Biochemist: The target is the designed protein DA05R1: ADENIAKFEKAYKKAEELNQGELMGRALYNIGLEKNKMGKAREAAEYFFRAAIVFYKEHDTDGLRRAAKSLKEAITAIPEEEGRKEAKEMAKKAEEWLQAEQNN

The starting nanobody is: QVQLVESGGGLVQAGGSLRLSCAASGSSTLYLRVGWYRQAPGKQRELVAAINFFGSINYADSVKGRFTLSRDNAKNTVYLQMNSLKPEDTAVYYCNVDSVEDYWGQGTQVTVSS

Folding the sequences together gives this model.
């Protein structure tokens, strides 16, 4: 898991240098998945939300849909003291962005 | 709803130093990258230095070795230490937070006299 995260972090940094937004979003999404596997649901939610930001800015509706879904699914595993409310707000924002992309 | 407050600009002689600060306030927002851009009269806005949320810093070639970007997460503040200033560094410097929207400060003038 840590080795995979390091790989995706390198992929993100390379994509950022090359201004490849869709690859940036995919790297973030994959880190979110790894954090979920480690039981770090709050961290996973933050990575899914960052992926949603990138996908929304890139108009990548499929990526945004995946990130929003995974973010929503992560919420139930977030302890209340670890910011479940904040994760719900992130999920609401991602859903609003997805609806905006679908209406265009 | 992020508000950016820039400070630290001014007039300085060539070879001098300035330190810019950018404090973020308002709603807590996860960002992708935060840093500084500049725009000289008649030129396009250009990246000076930025730090992504992983902590990786990218500098424009023209400022490498002279400028240092740093971040204080507890204060939601980034700093740009500008040493060995040249007249070519004269510009309006803008703080930028790259998130769902690009948030920009109002700009702070840096003028380097020869």

The structures and binding effects we discuss, however plausible, are computed rather than measured.

Numbering sequentially along each chain, the first change is Phe54Ile in the binder's CDR2. Does it compromise recognition?

Structural biologist: Phe54 rests against target Glu9, Tyr12, Ile31 and Tyr47. With the change, predicted recognition improves, making this the baseline. Ile54 keeps target Glu9 and Tyr12 and trades the others for Lys13, so a compact hydrophobic side chain may fit better. CDR1 also shifts: binder Leu30 lets go, while Tyr31 settles against target Glu46, Phe49 and Met90.

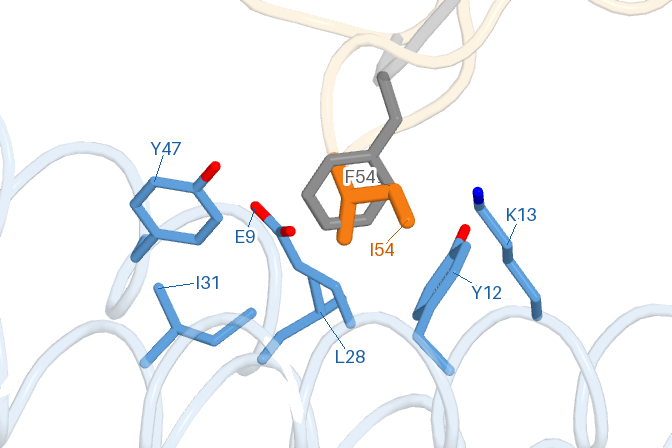
Phe54Ile, with the old side chain gray, the new one orange, and target residues including Glu9, Tyr12 and Lys13 blue. Only one of the repeated predictions is pictured each time, with dashes for its possible hydrogen bonds; a bond that most other predictions lack is treated as absent in the text.

Biochemist: How would Tyr31Lys change engagement with the target?

Structural biologist: Besides that packing, Tyr31 makes a backbone hydrogen bond to target Arg50. Modelled engagement is about the same, so the baseline stays. Lysine keeps the bond and forms a salt bridge with target Glu46, perhaps offsetting the lost contact with Phe49 and Met90.

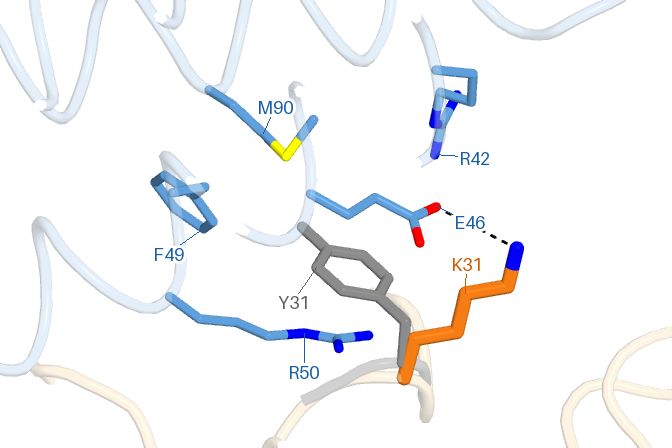
Tyr31Lys beside target Glu46, Phe49, Arg50 and Met90.

Biochemist: Tighter or looser binding after Asn52Arg/Val100Trp?

Structural biologist: Asn52 in CDR2 touches target Tyr12 and hydrogen-bonds to Glu16, while Val100 in CDR3 meets target Ile53, Tyr56 and Trp97. The prediction is far looser, with no reliable binding arrangement. Both replacements are bulkier and could crowd the interface, but this round cannot separate them.

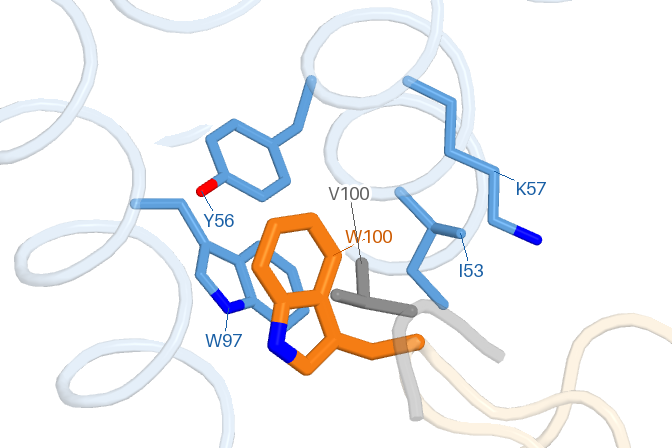
Val100Trp overlaid on the baseline pose, near target Ile53, Tyr56 and Trp97.

Biochemist: Does Ile54Arg/Ser99Arg compromise recognition?

Structural biologist: Ile54 contacts target Glu9, Tyr12 and Lys13, and Ser99 in CDR3 has a backbone hydrogen bond to target Lys57. Predicted recognition suffers badly, and the binder's placement becomes uncertain. Each arginine would bring bulk and positive charge near a target lysine, so either could be responsible.

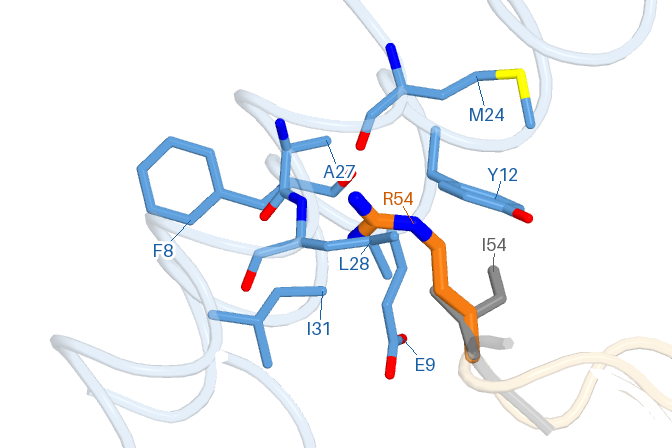
Ile54Arg overlaid on the baseline pose, near target Glu9, Tyr12 and Leu28.

Biochemist: What would Asn58Gly do to engagement?

Structural biologist: Asn58 in CDR2 only grazes target Glu16. Even so, computed engagement weakens greatly. Glycine makes no lasting contact, and binder Asn52 loses its hold on target Tyr12 and Glu16. Glycine's flexibility may unsettle the loop.

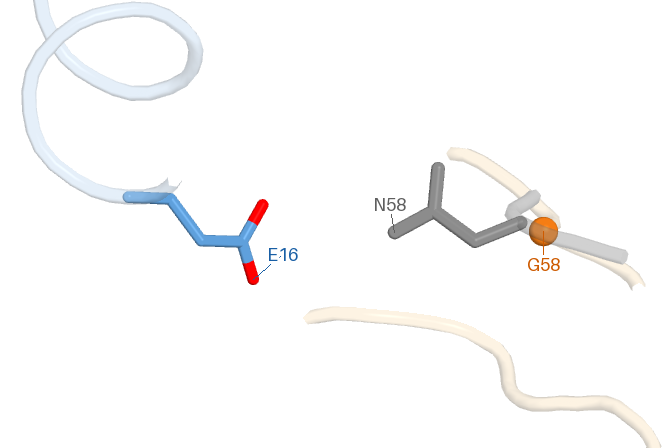
Asn58Gly near target Glu16.

Biochemist: Tighter or looser with Val100Trp alone?

Structural biologist: Val100 sits against target Ile53, Tyr56 and Trp97. Binding is predicted to be far looser, and no dependable complex emerges. This change is therefore damaging even without Asn52Arg, probably because the hydrophobic patch lacks room for tryptophan's double ring.

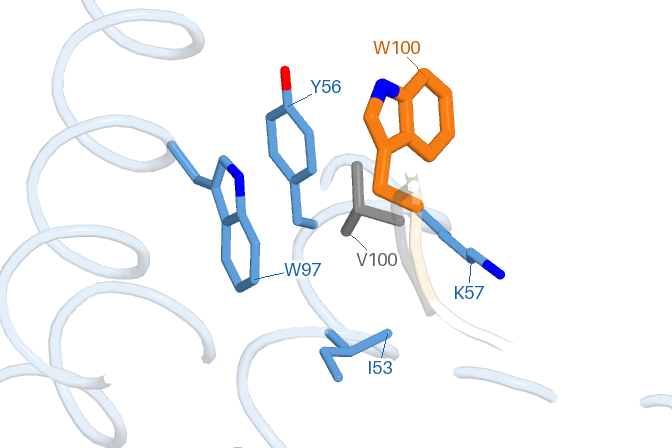
Val100Trp overlaid on the baseline pose, beside target Ile53, Tyr56, Lys57 and Trp97.

Biochemist: Does Tyr31Leu compromise recognition?

Structural biologist: Tyr31 covers target Glu46, Phe49 and Met90. Yes, modelled recognition is severely compromised. Leucine retains only the backbone bond to target Arg50, and binder Phe53 loses its own bond there. Since lysine is tolerated, a ring seems unnecessary; a long side chain with a polar end that reaches target Glu46 may matter more.

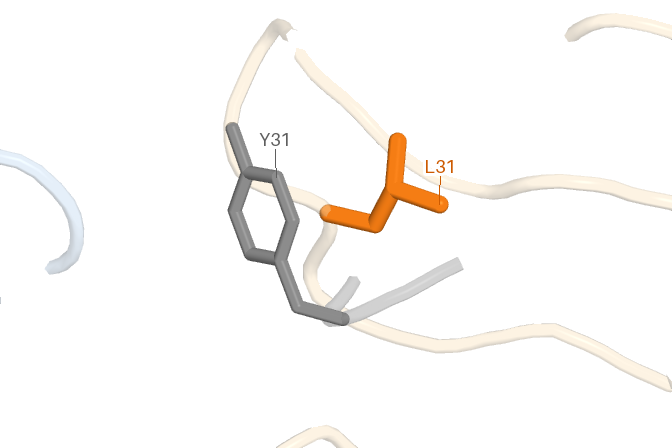
Tyr31Leu, with the earlier binder overlaid on the new pose.

Biochemist: How would Tyr103Pro affect engagement?

Structural biologist: Tyr103, at the end of CDR3, just brushes target Lys93. Predicted engagement falls sharply, leaving no trustworthy pose. So faint a contact hardly explains that. Proline restricts the backbone and lacks an amide hydrogen, so it may distort the loop's base.

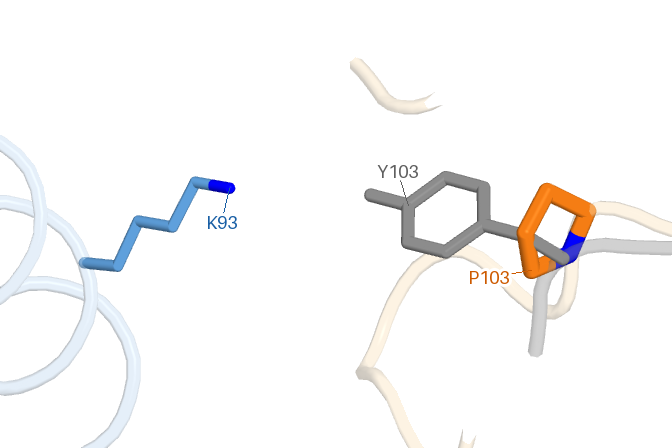
Tyr103Pro overlaid on the baseline pose, near target Lys93.

Biochemist: Tighter or looser after Phe53Tyr?

Structural biologist: Phe53 in CDR2 nestles among target Tyr12, Leu28, Arg50, Ile53 and Val54, with a backbone bond to Arg50. Expected binding is much looser. Tyrosine hydrogen-bonds to target Glu46 and Arg50 and leans on Tyr47 and Arg50, abandoning the other partners. Satisfying its hydroxyl apparently costs valuable hydrophobic packing.

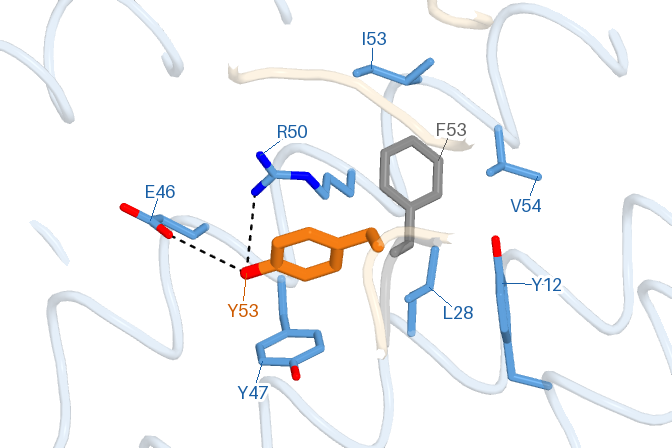
Phe53Tyr among target Tyr12, Leu28, Glu46, Tyr47 and Arg50.

Biochemist: Does Phe53Asp/Ile54Phe compromise recognition?

Structural biologist: Phe53 occupies that largely hydrophobic site, and Ile54 lies against target Glu9, Tyr12 and Lys13. Predicted recognition is far poorer, with no convincing placement. Burying aspartate's charge is the likelier cause, since the starting design accommodates Phe54, although that reversal also undoes an earlier gain.

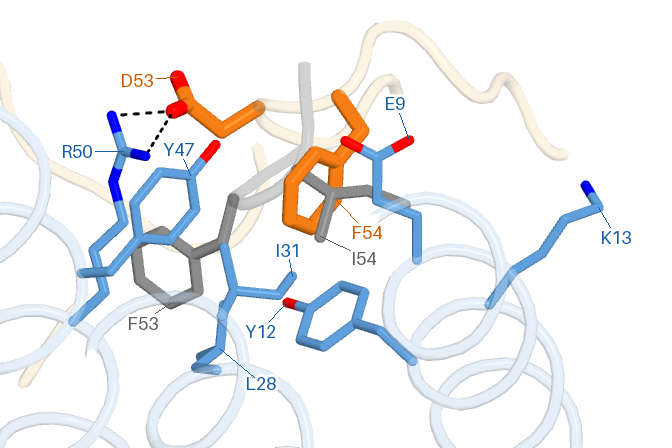
Phe53Asp/Ile54Phe near target Glu9, Tyr12, Leu28 and Arg50.

Biochemist: How would Leu30Ile/Phe53Ser change engagement?

Structural biologist: Leu30 in CDR1 has no stable partner, while Phe53 touches target Tyr12, Leu28, Arg50, Ile53 and Val54. Modelled engagement strengthens, and both changes join the baseline. Ile30 contacts target Glu46, Phe49, Arg50 and Met90, taking over binder Tyr31's packing. Ser53 keeps target Tyr12 and Leu28, and binder Leu32 picks up target Arg50 and Val54. The loops seem to redistribute the work, but neither change can be credited alone.

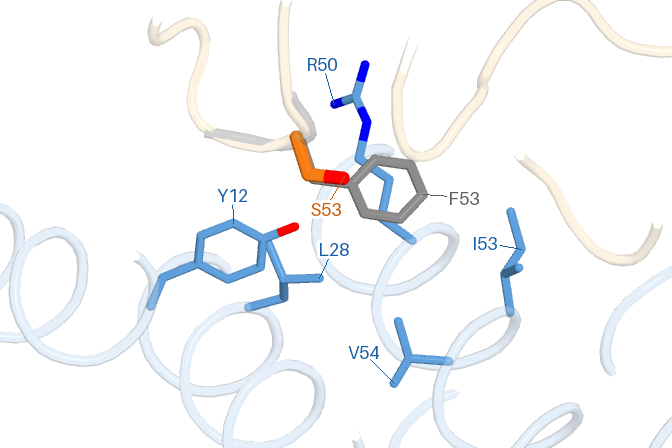
Phe53Ser beside target Tyr12, Leu28, Arg50 and Val54.

Biochemist: Tighter or looser after Ser28Ile?

Structural biologist: Ser28 in CDR1 only skims target Phe49 and Lys93. The prediction is tighter, and this becomes the baseline. Ile28 itself finds no consistent partner, so the benefit is probably indirect, through loop shape. Binder Thr29 gains a hydrogen bond to target Glu46, and binder Thr29 and Ser53 gain backbone bonds to target Arg50, which loses contact with binder Ile30 and Tyr31.

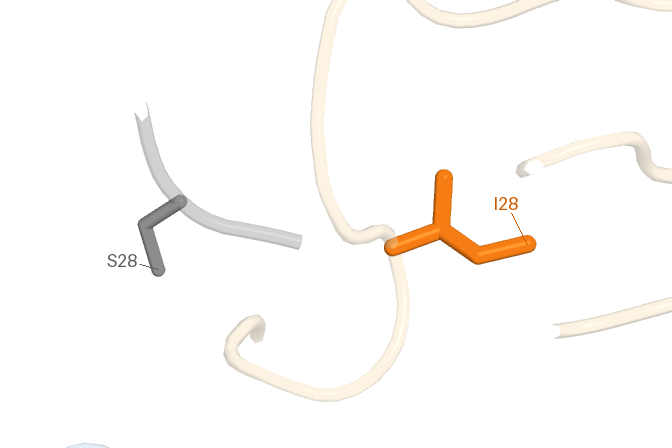
Ser28Ile, with the earlier binder overlaid on the new pose.

Biochemist: Does Ile30Tyr compromise recognition?

Structural biologist: Ile30 fits against target Glu46, Phe49 and Met90. Yes, computed recognition declines. Tyrosine holds only Phe49, suggesting that its long, flat ring suits this spot less well than a compact branched chain.

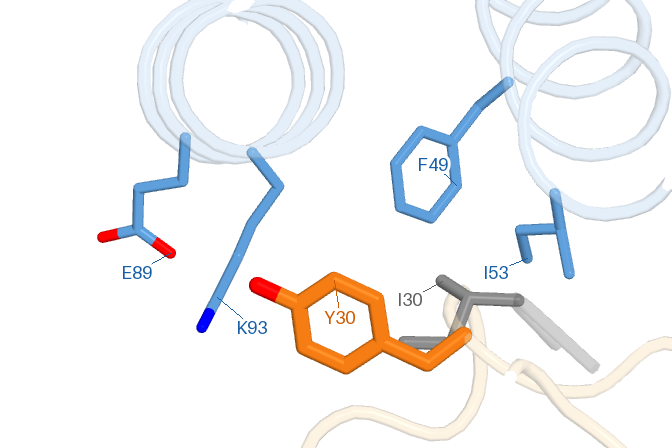
Ile30Tyr near target Phe49, Ile53 and Lys93, with the earlier binder overlaid on the new pose.

Biochemist: What would Ser27Trp/Ile30Asp do to engagement?

Structural biologist: Ser27 in CDR1 hydrogen-bonds to target Glu86, and Ile30 covers target Glu46, Phe49 and Met90. Predicted engagement is much weaker. Trp27 touches Glu86 without that bond, Asp30 disengages, and binder Thr29 loses both its bonds. Binder Arg71 also ends up near the like-charged target Arg50. Repulsion between Asp30 and target Glu46 is plausible, though tryptophan may contribute too.

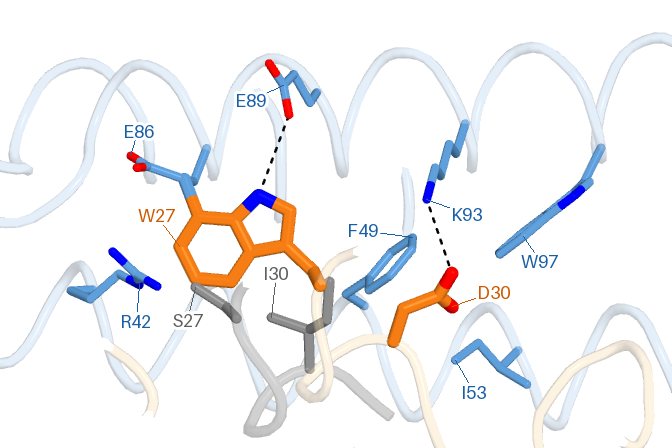
Ser27Trp/Ile30Asp near target Arg42, Phe49 and Glu86.

Biochemist: Tighter or looser after Ser53Asp?

Structural biologist: Ser53 touches target Tyr12 and Leu28 and has a backbone bond to Arg50. Modelled binding is far looser. Aspartate keeps those contacts and adds a hydrogen bond to Tyr12, but binder Asn52 loses its bond to target Glu16, and binder Ile30 leaves target Glu46. Stripping water from a charge beside hydrophobic residues probably costs more than the new bond repays.

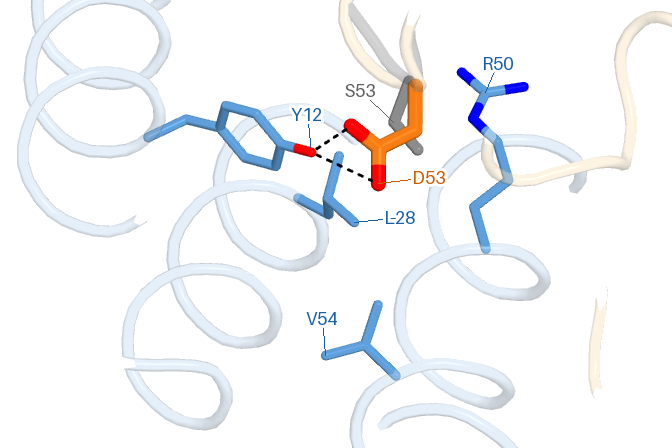
Ser53Asp beside target Tyr12, Leu28, Arg50 and Val54.

Biochemist: Does Ser27Asp compromise recognition?

Structural biologist: Ser27 makes the hydrogen bond to target Glu86. Yes, predicted recognition drops. Aspartate instead forms a salt bridge with target Arg42 but sits near the negatively charged Glu46, which loses its bond to binder Thr29. Those costs appear to outweigh the bridge.

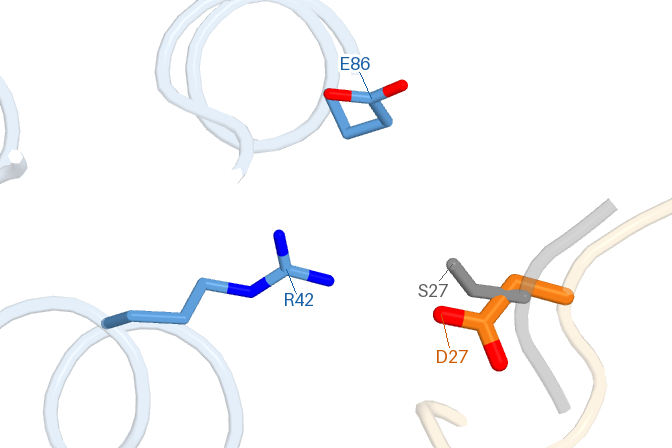
Ser27Asp near target Arg42 and Glu86.

Biochemist: Which design comes out best overall?

Structural biologist: The one carrying Ser28Ile/Leu30Ile/Phe53Ser/Phe54Ile, which has a confidently modelled interface and is predicted to bind far better than the start: QVQLVESGGGLVQAGGSLRLSCAASGSITIYLRVGWYRQAPGKQRELVAAINSIGSINYADSVKGRFTLSRDNAKNTVYLQMNSLKPEDTAVYYCNVDSVEDYWGQGTQVTVSS

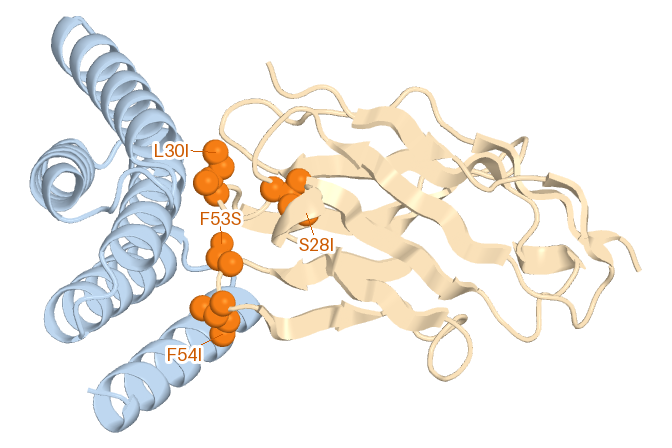
The final complex, with the target pale blue, the binder pale orange, and side chains that differ from the start as orange spheres.

Biochemist: So what does this target want from a binder?

Structural biologist: The predictions favor compact hydrophobic side chains against its helices. Binder Ile30 covers target Phe49 and Met90, binder Leu32 meets target Ile53 and Val54, binder Ile54 lies on target Tyr12, and binder Val100 fits against target Tyr56 and Trp97.

They also favor well-matched polar partners: binder Ser27 with target Glu86, binder Thr29 with target Glu46, binder Arg33 and Asn52 with target Glu16, and binder Asp98 with target Lys57. Backbone bonds to target Arg50 and Lys57 complete the network. Small, neutral serine works at binder position 53 alongside Ile30, and Ile28 seems to help indirectly.

On the binder, they argue against tryptophan at 100, tyrosine at 30 or 53, aspartate at 27 or 53, and leucine at 31, at least while that position does the packing. Glycine at 58 and proline at 103 also fare badly, probably because residues with little direct contact can still shape the loops.